The binder covered a mixed patch on an SCP2 domain-containing protein from Microbacterium. Part of that surface was a set of strands carrying arginines, acidic residues and a tryptophan. From there a short loop led into a helix with a largely hydrophobic face. The effects described here are what a structure prediction model expected, with structures and outcomes both computed, and real binding may differ.

The target sequence: MTRDRKFEWGGLSAGREDFVTAAEALTALEELVAEYADLSPETGLSDGEAFVRLSAGQRWAIVSTPGTRWFSVRVDSGHRARLDDATSTRAEAAMLLRTYVAVGAAFVRGEAVSDGDRLTVTAAGRRVSLVRPIADRLHGWVRGGR

The starting binder, 65 residues long: MKEFIFDFEEEYLSLDRASIRELRRYPGVRVRYPINERFGVLYVYTDVKTEREVLEIIARLLAQQ

Predicted starting complex, target first:
Amino acid sequence: MTRDRKFEWGGLSAGREDFVTAAEALTALEELVAEYADLSPETGLSDGEAFVRLSAGQRWAIVSTPGTRWFSVRVDSGHRARLDDATSTRAEAAMLLRTYVAVGAAFVRGEAVSDGDRLTVTAAGRRVSLVRPIADRLHGWVRGGR
Amino acid sequence: MKEFIFDFEEEYLSLDRASIRELRRYPGVRVRYPINERFGVLYVYTDVKTEREVLEIIARLLAQQ
Repeated sequence: MTRDRKFEWGGLSAGREDFVTAAEALTALEELVAEYADLSPETGLSDGEAFVRLSAGQRWAIVSTPGTRWFSVRVDSGHRARLDDATSTRAEAAMLLRTYVAVGAAFVRGEAVSDGDRLTVTAAGRRVSLVRPIADRLHGWVRGGR
Repeated sequence: MKEFIFDFEEEYLSLDRASIRELRRYPGVRVRYPINERFGVLYVYTDVKTEREVLEIIARLLAQQ
């Protein structure tokens, strides 16, 4: 079903020209998760962000967004990928949300490839790298400034 | 070119414009950094430096800010 329509925020393309809100993002997530029923999807709003949690066994991923400004996927190991792009349009935001949910699903399905501190997932025709926050990496070996 | 990715959390770190400009001056280094600063992700492309070398430069730049 979702393959036959523009992947946009729950029908927002039907005359809307404004940024997507968190509530509109949640509506889009609620429609999108039908494709991931096998991953026990849970959607909601938290701290001004729409989210979906996907899980299978001990693996989980959370995809979140306040709308069209930034998108995040984070996984149980603390790795994440994030897009923070001032140039996002409504069409780009819809594509990015679908991509990030697909990345989360691929991780939960065990499809991530590990290389040191980096996890790589190929989903929705895109290769996305998840990393741990730089602060976590610096904490263990930080040298003082000079 | 090899790609290194550094995810800055808002509560800890960010590189200012001068630091990004300095990083871009290193020979054989290309940098992409989104202009929206909420949860910036820094991409560094280089075949002449290891990820550890890049991380050490970033740590020095953070200390100078």

The binder's first strand ran along the patch. Its E3 formed a salt bridge and a backbone hydrogen bond with the target's R118, its I5 lay against target V131, and its F6 and F8 met target I134. Binder D7 paired with the target's R80 and R82 and made a backbone hydrogen bond to I134, while binder E9 also reached R80. From a binder loop, N36 rested on target D84, and F39 on target W70 and R82. In the binder's second helix, E51 paired with target R137, and L55 sat against the target's I134, L138 and W141.

A script chose the substitutions, and each step was compared with the baseline, the best design up to that point.

Adding Y26→R and V48→E to the binder was predicted to make binding much weaker. Both positions lay in loops without lasting contact with the target, and the variant could not be placed on it with confidence. Trading hydrophobic side chains for charges may have unsettled the binder's own fold, but the contacts offered no explanation. The starting design remained the baseline.

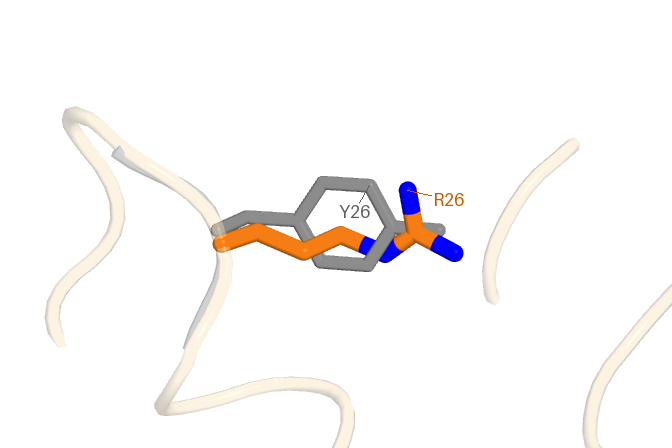
Y26→R, laid onto the earlier design's pose with no target residue near enough to draw; close-ups show the old side chain in gray, the new one in orange and target residues in blue. Here and below, any dashes link polar atoms that lie close in one sampled model; only those that persist from model to model count as bonds in the text.

The next step examined E3→W with N36→V. Predicted binding was diminished, and the model found no convincing arrangement for the complex. Tryptophan cannot replace glutamate's salt bridge to the target's R118, and valine offers nothing polar to the target's D84. Either change could have been responsible, and neither was kept.

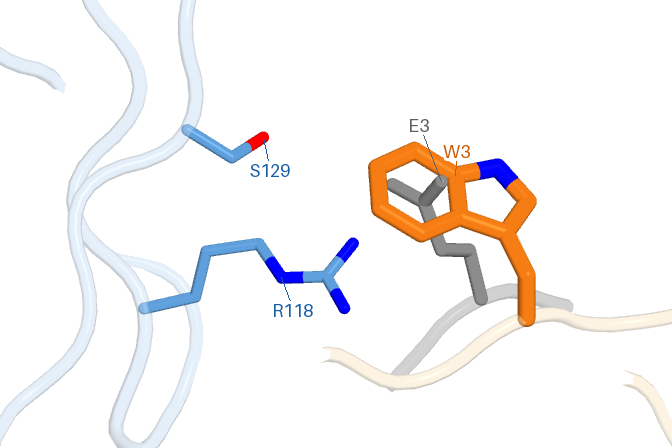
E3→W, with the target's R118 and S129.

When D7→E and F39→Y were introduced, modelled binding declined. Both look conservative, yet the binder's position became uncertain. D7 had engaged the target's R80 and R82 while its backbone was bonded to I134, so an extra methylene may have carried the charge out of place. The new hydroxyl near target W70 could also have mattered. Both were dropped.

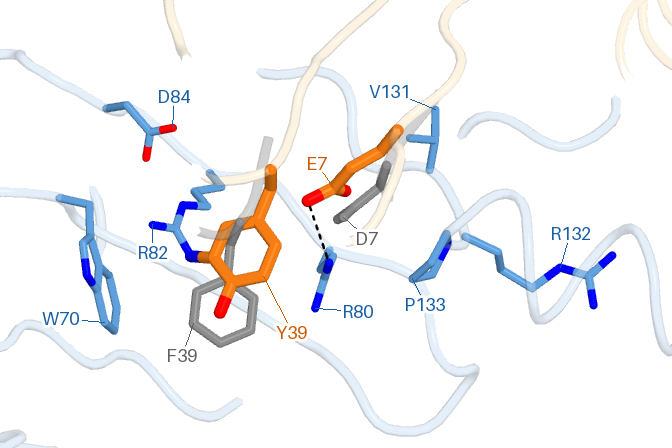
D7→E and F39→Y, with target residues including W70, R80, R82 and D84.

Following N36→R, the target was expected to be bound about as well as by the baseline. Asparagine had rested against the target's D84, whereas arginine only grazed D84 and A86. An opposite charge nearby did not produce a salt bridge, and the baseline kept its asparagine.

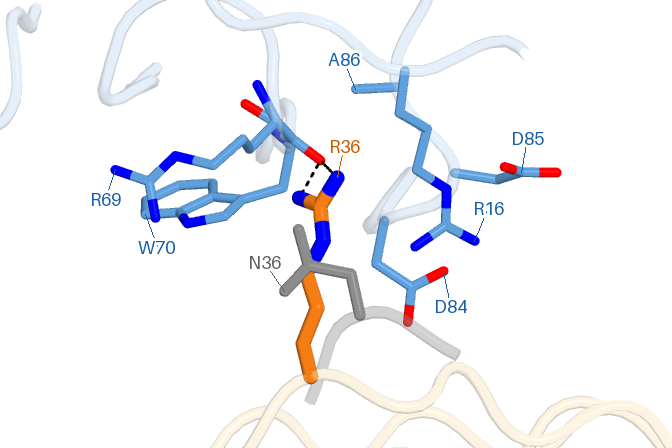
N36→R, with target residues including W70, D84, D85 and A86.

R17→E with R38→Y gave no real change in predicted binding. Position 17, in the binder's first helix, and position 38, in a loop, had no persistent target contacts before or after. That fit the neutral result, and the pair was not carried forward.

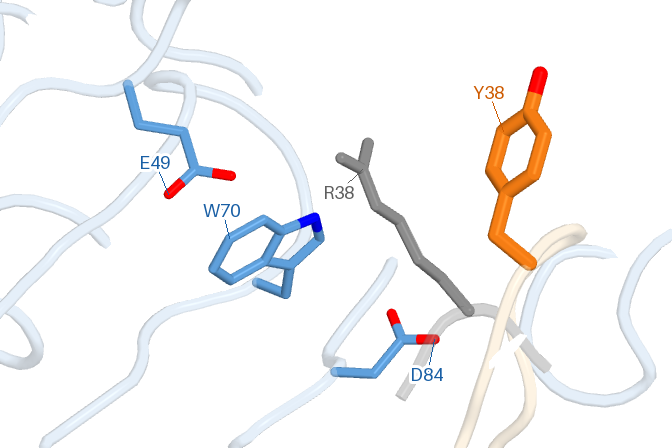
R38→Y, with the target's E49, W70 and D84.

With Y26→R and K49→L, computed binding improved greatly over the baseline. Neither loop position engaged the target in either form, though the binder's F39 now also reached target L83. The benefit was presumably indirect, perhaps through the way the loops settled, and could not be assigned to either substitution. Y26→R had also been in the first step, which made V48→E the likelier culprit there.

This design became the baseline. In it, binder R38 formed a salt bridge with target E49 and leaned on W70, binder N36 hydrogen-bonded to target D84, and the backbone of binder F8 bonded to target R82.

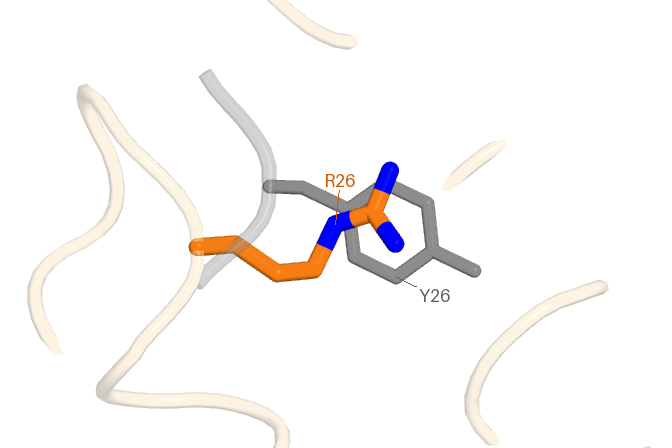
Y26→R, with no target residue close enough to be drawn.

Adding E3→N and R17→K was expected to make binding far weaker. In this baseline E3 held the target's R118 through its backbone, and asparagine preserved that bond. R17 had only brushed target M1, and lysine made no stable contact. Elsewhere, binder F8 lost its bond to target R82, and binder F39 left target L83. Removing an acid beside an arginine may have hurt, but the local changes were too small to explain the drop. The baseline stood.

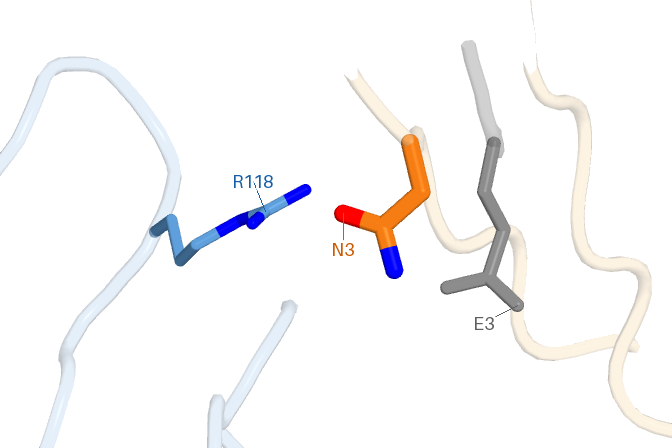
E3→N, with the target's R118.

The following step examined R38→K with F39→E. Modelled binding was sharply diminished. Lysine still lay on the target's W70 but lacked the salt bridge to E49. Phenylalanine had spanned the target's W70, R82, L83 and D84, while glutamate touched only R82. The binder's D7 and F8 also lost their polar links to that arginine. An acid at 39 may have been unwelcome near target D84, or may have competed with D7 for R82, although the two substitutions were not separated. Both were discarded.

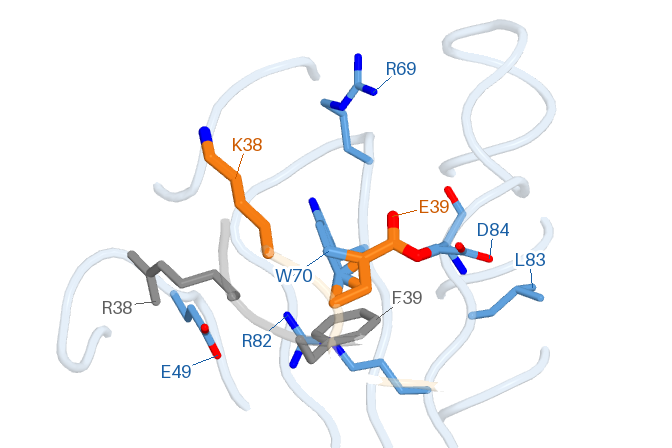
R38→K and F39→E, with target residues including E49, W70, R82, L83 and D84.

When N36→G and E37→R were introduced, predicted binding declined. Glycine gave up the hydrogen bond and packing with the target's D84, and position 37 had no regular partner as either residue. The binder shifted, with its R38 leaving target E49 and W70 and its F39 leaving target L83. Glycine's flexibility or the reversed charge could have loosened the loop. The baseline was unchanged.

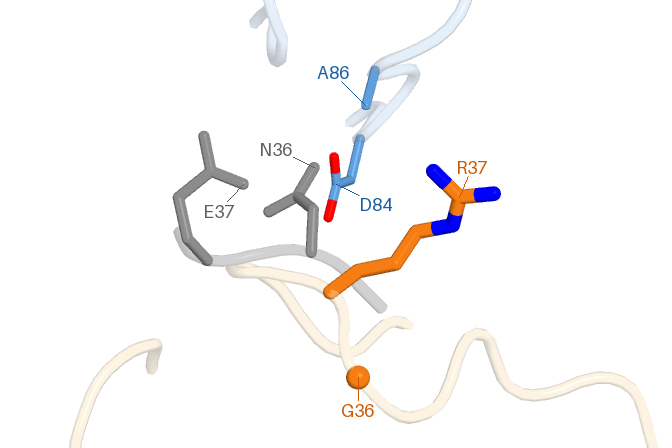
N36→G and E37→R, with the old binder laid onto the new pose and the target's D84 and A86 drawn.

Following F6→M and E10→R, the target was expected to be bound far less well than by the baseline, and no reliable placement emerged. F6 had set a rigid ring against the target's I134, a job that flexible methionine might do less well. E10 had no fixed partner, but an arginine there brought positive charge toward an arginine-rich surface. Either was a plausible cause, and neither was kept.

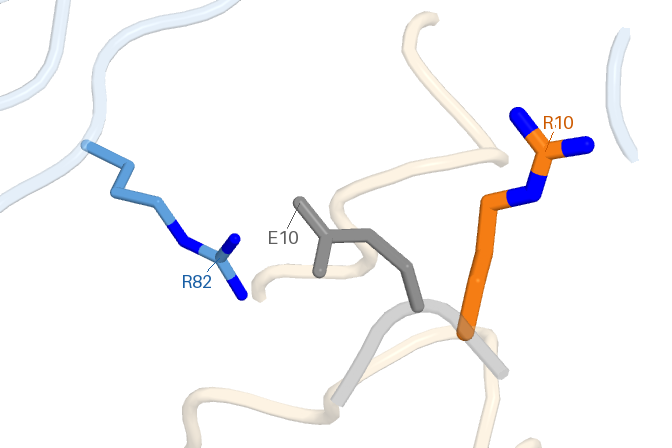
E10→R, with the variant laid onto the earlier design's pose and the target's R82 drawn.

D7→Y with I35→L made a much worse binder in the prediction. I35 had only skimmed the target's N-terminus and D84, whereas D7 had been central, pairing with target R80 and R82. The variant had no trustworthy pose from which to read contacts. Replacing a compact acid with a bulky neutral ring seemed the more likely cause, and the pair was set aside.

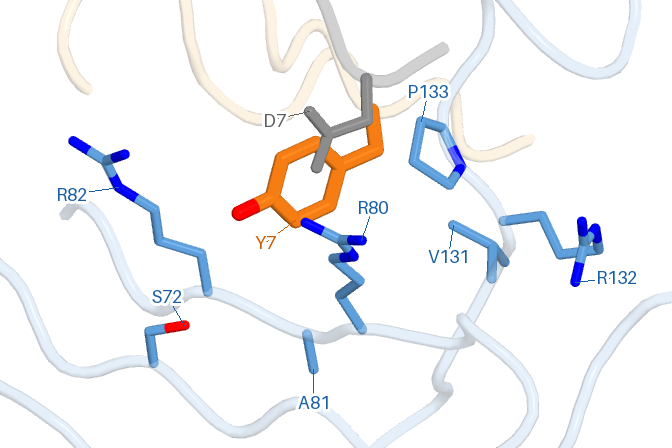
D7→Y, with target residues including R80, R82, V131 and P133.

With R17→Y and N36→T, computed binding deteriorated against the baseline. Tyrosine lost the faint contact with target M1, and threonine did not reproduce asparagine's hold on target D84. Binder R38 again parted from target E49 and W70, and binder F8 from target R82. A β-branched residue at 36 may have reshaped the loop, though its effect was not isolated. The baseline stayed.

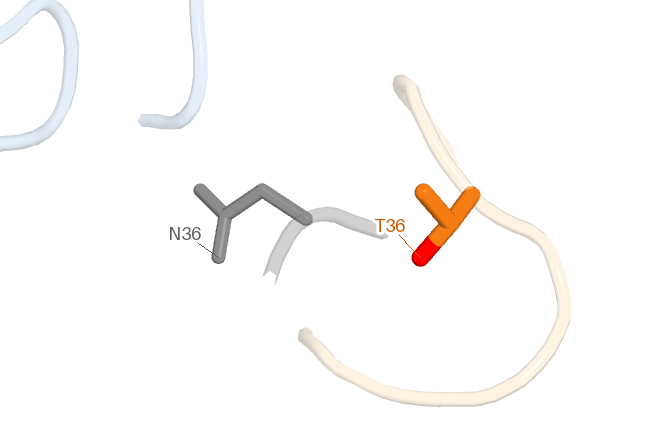
N36→T, with the old binder laid onto the new pose and no target residue near enough to draw.

Adding R24→E alone was predicted to make binding much weaker. Neither side chain at this first-helix position stayed in contact with the target. Even so, the binder moved, breaking the salt bridge from its R38 to target E49 and the contact from its F39 to target L83. The charge reversal presumably acted through the binder's own structure or overall electrostatics. R24 was retained.

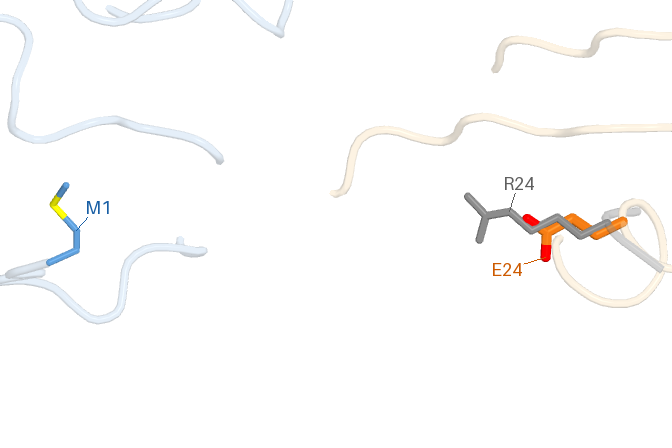
R24→E, with the target's M1.

The next step examined L62→A. Expected binding was greatly diminished, although this second-helix leucine had made only glancing contact with the target's L138, which alanine lost. In a shifted pose, the binder's E3 gained a salt bridge to target R118 and its I5 settled against the same residue, while its R38 left target W70 and its F39 left target L83. Leucine's bulk may have helped hold the helix against the rest of the binder. It stayed in the baseline.

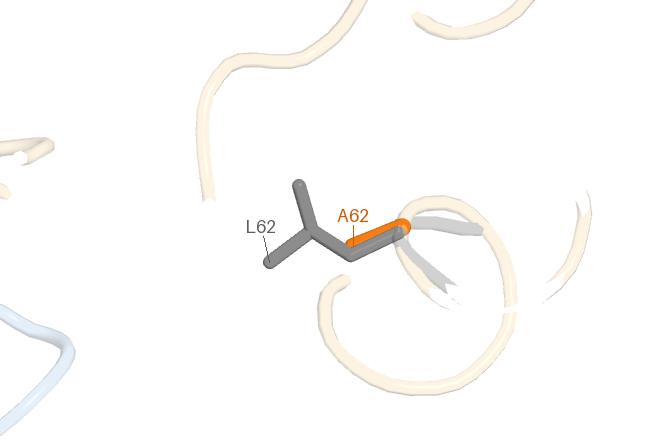
L62→A, with the old binder laid onto the new pose and no target residue within drawing range.

When D16→M was introduced, predicted binding improved greatly. This first-helix position had no sustained target contact as either residue. Elsewhere, binder Y12 came to rest on target I134, and binder E3 and I5 gained a salt bridge and packing, respectively, with target R118. Binder F8 lost its bond to target R82, and binder L55 moved off I134.

The R118 contacts had also appeared with L62→A, so they could hardly explain the gain alone. Methionine favors helices more than aspartate does, and may have steadied the region around the binder's Y12. This design became the baseline.

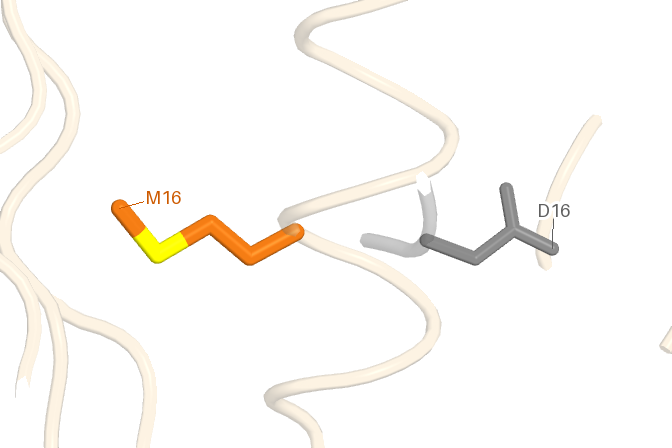
D16→M, with the old binder laid onto the new pose and no target residue close enough to show.

Following F39→A, the target was expected to be bound about as well as by the baseline. Of the ring's contacts with the target's W70, R82, L83 and D84, alanine kept only R82, and binder N36 also let go of D84. Meanwhile binder R38 found target D47, forming a salt bridge and a hydrogen bond to its backbone, which may have compensated. The ring was therefore less necessary than its contacts had suggested, though the baseline kept it.

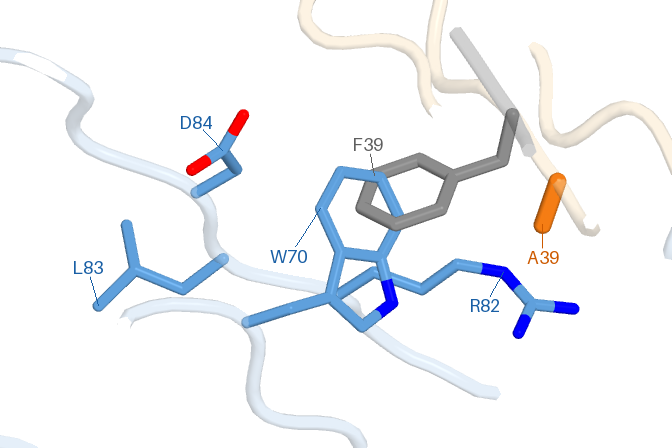
F39→A, with the target's W70, R82, L83 and D84.

D7→S with F39→L gave a worse predicted binder. Serine kept the backbone bond to the target's I134 and hydrogen-bonded to R80, but the salt bridges to R80 and R82 were gone. Leucine touched target W70 and D84. The binder shifted, its F8 bonding to target R80 and its E9 to the backbone of target I134 and A135, while its N36 left D84. Since alanine had been tolerated at 39, the missing charge at 7 was the stronger suspect. Neither substitution was kept.

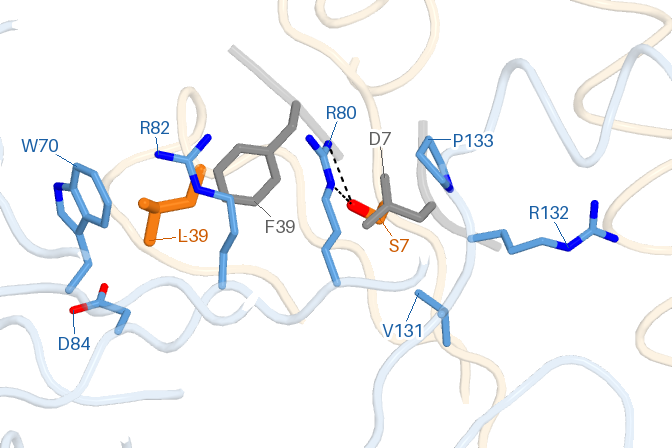
D7→S and F39→L, with target residues including W70, R80, R82 and D84.

With E51→R and R52→K, modelled binding deteriorated relative to the baseline. E51 had formed a salt bridge with the target's R137. Arginine found a new partner in target D117, but also put a positive charge close to R137. Next door, binder R52 had lain against target W141, which lysine scarcely reached. Charge repulsion and poorer cover of the tryptophan both seemed plausible costs, and the baseline held.

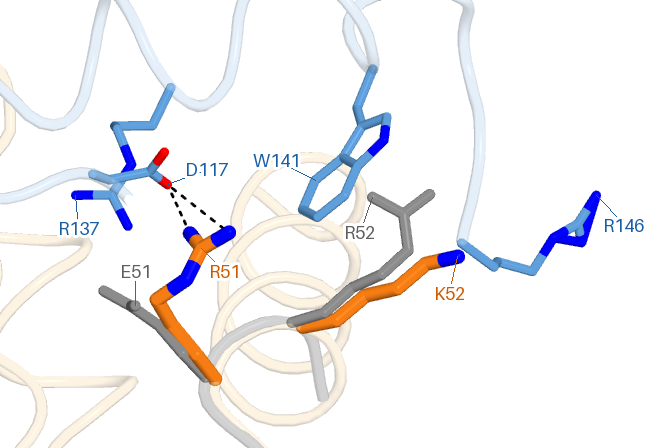
E51→R and R52→K, with the target's D117, R137, W141 and R146.

Adding I5→F and F39→M was predicted to make binding far weaker. Isoleucine had fitted against the target's R118 and V131, whereas phenylalanine lay on S129 and V131. Methionine kept target W70 and R82 but not L83 or D84. The binder moved, bringing its P34 and V41 onto W70 and giving its Y43 a hydrogen bond to the backbone of R82. However, binder E3 lost its hold on target R118, and binder N36 its bond to target D84. The larger ring at 5 may have displaced the strand, though it was never tested alone. The pair was dropped.

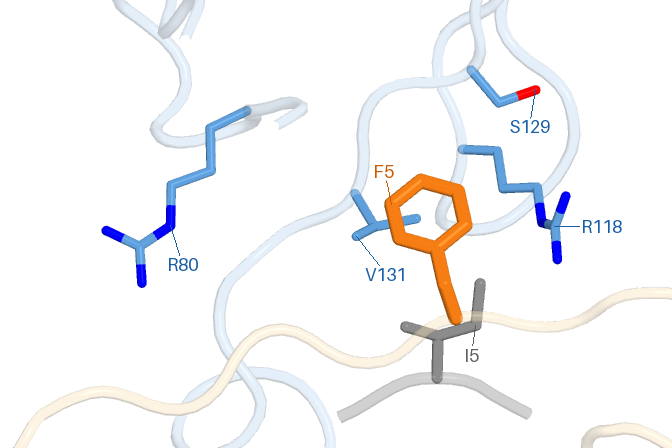
I5→F, with the target's R80, R118, S129 and V131.

The best design overall carried D16→M, Y26→R and K49→L. It was predicted to bind far better than the starting design, with a confidently modelled interface, although none of those three residues made lasting contact with the target.

Its sequence: MKEFIFDFEEEYLSLMRASIRELRRRPGVRVRYPINERFGVLYVYTDVLTEREVLEIIARLLAQQ

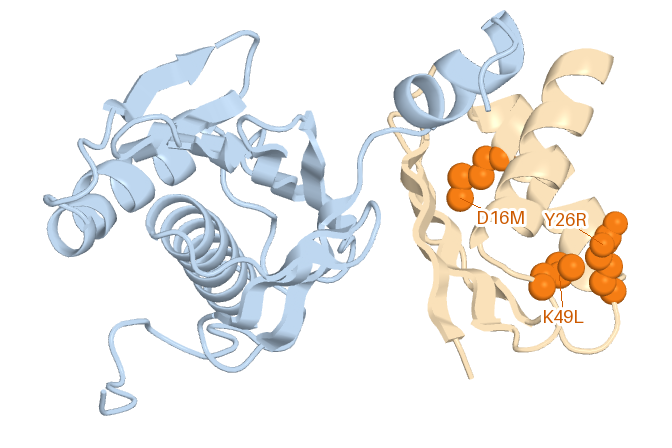
The whole final complex, with the target in pale blue, the binder in pale orange and the side chains that differ from the start as orange spheres.

For this target, the predictions favored a binder strand that mixed acids with hydrophobic side chains. Binder E3 met target R118, and D7 and E9 met the target's R80 and R82 patch, with D7's backbone anchored to I134. Binder I5 fitted against target R118 and V131, while the aromatic F6, F8 and Y12, together with I58, gathered around target I134. Along the target's helix, the models favored an acid at binder position 51 for R137, leucine at 55 against L138 and W141, and further cover of W141 from binder R52, E56 and A59. The binder loop facing target W70 and D84 was more forgiving, accepting arginine at 36 and alanine at 39 in separate designs.

The predictions argued against replacing the binder's D7, putting a larger ring at 5, an acid at 39 or a positive charge at 51, although all of that evidence came from paired substitutions. Single substitutions gave firmer guidance, and it concerned residues at or beyond the edge of the interface: the predictions favored methionine over aspartate at 16, arginine over glutamate at 24, and leucine over alanine at 62.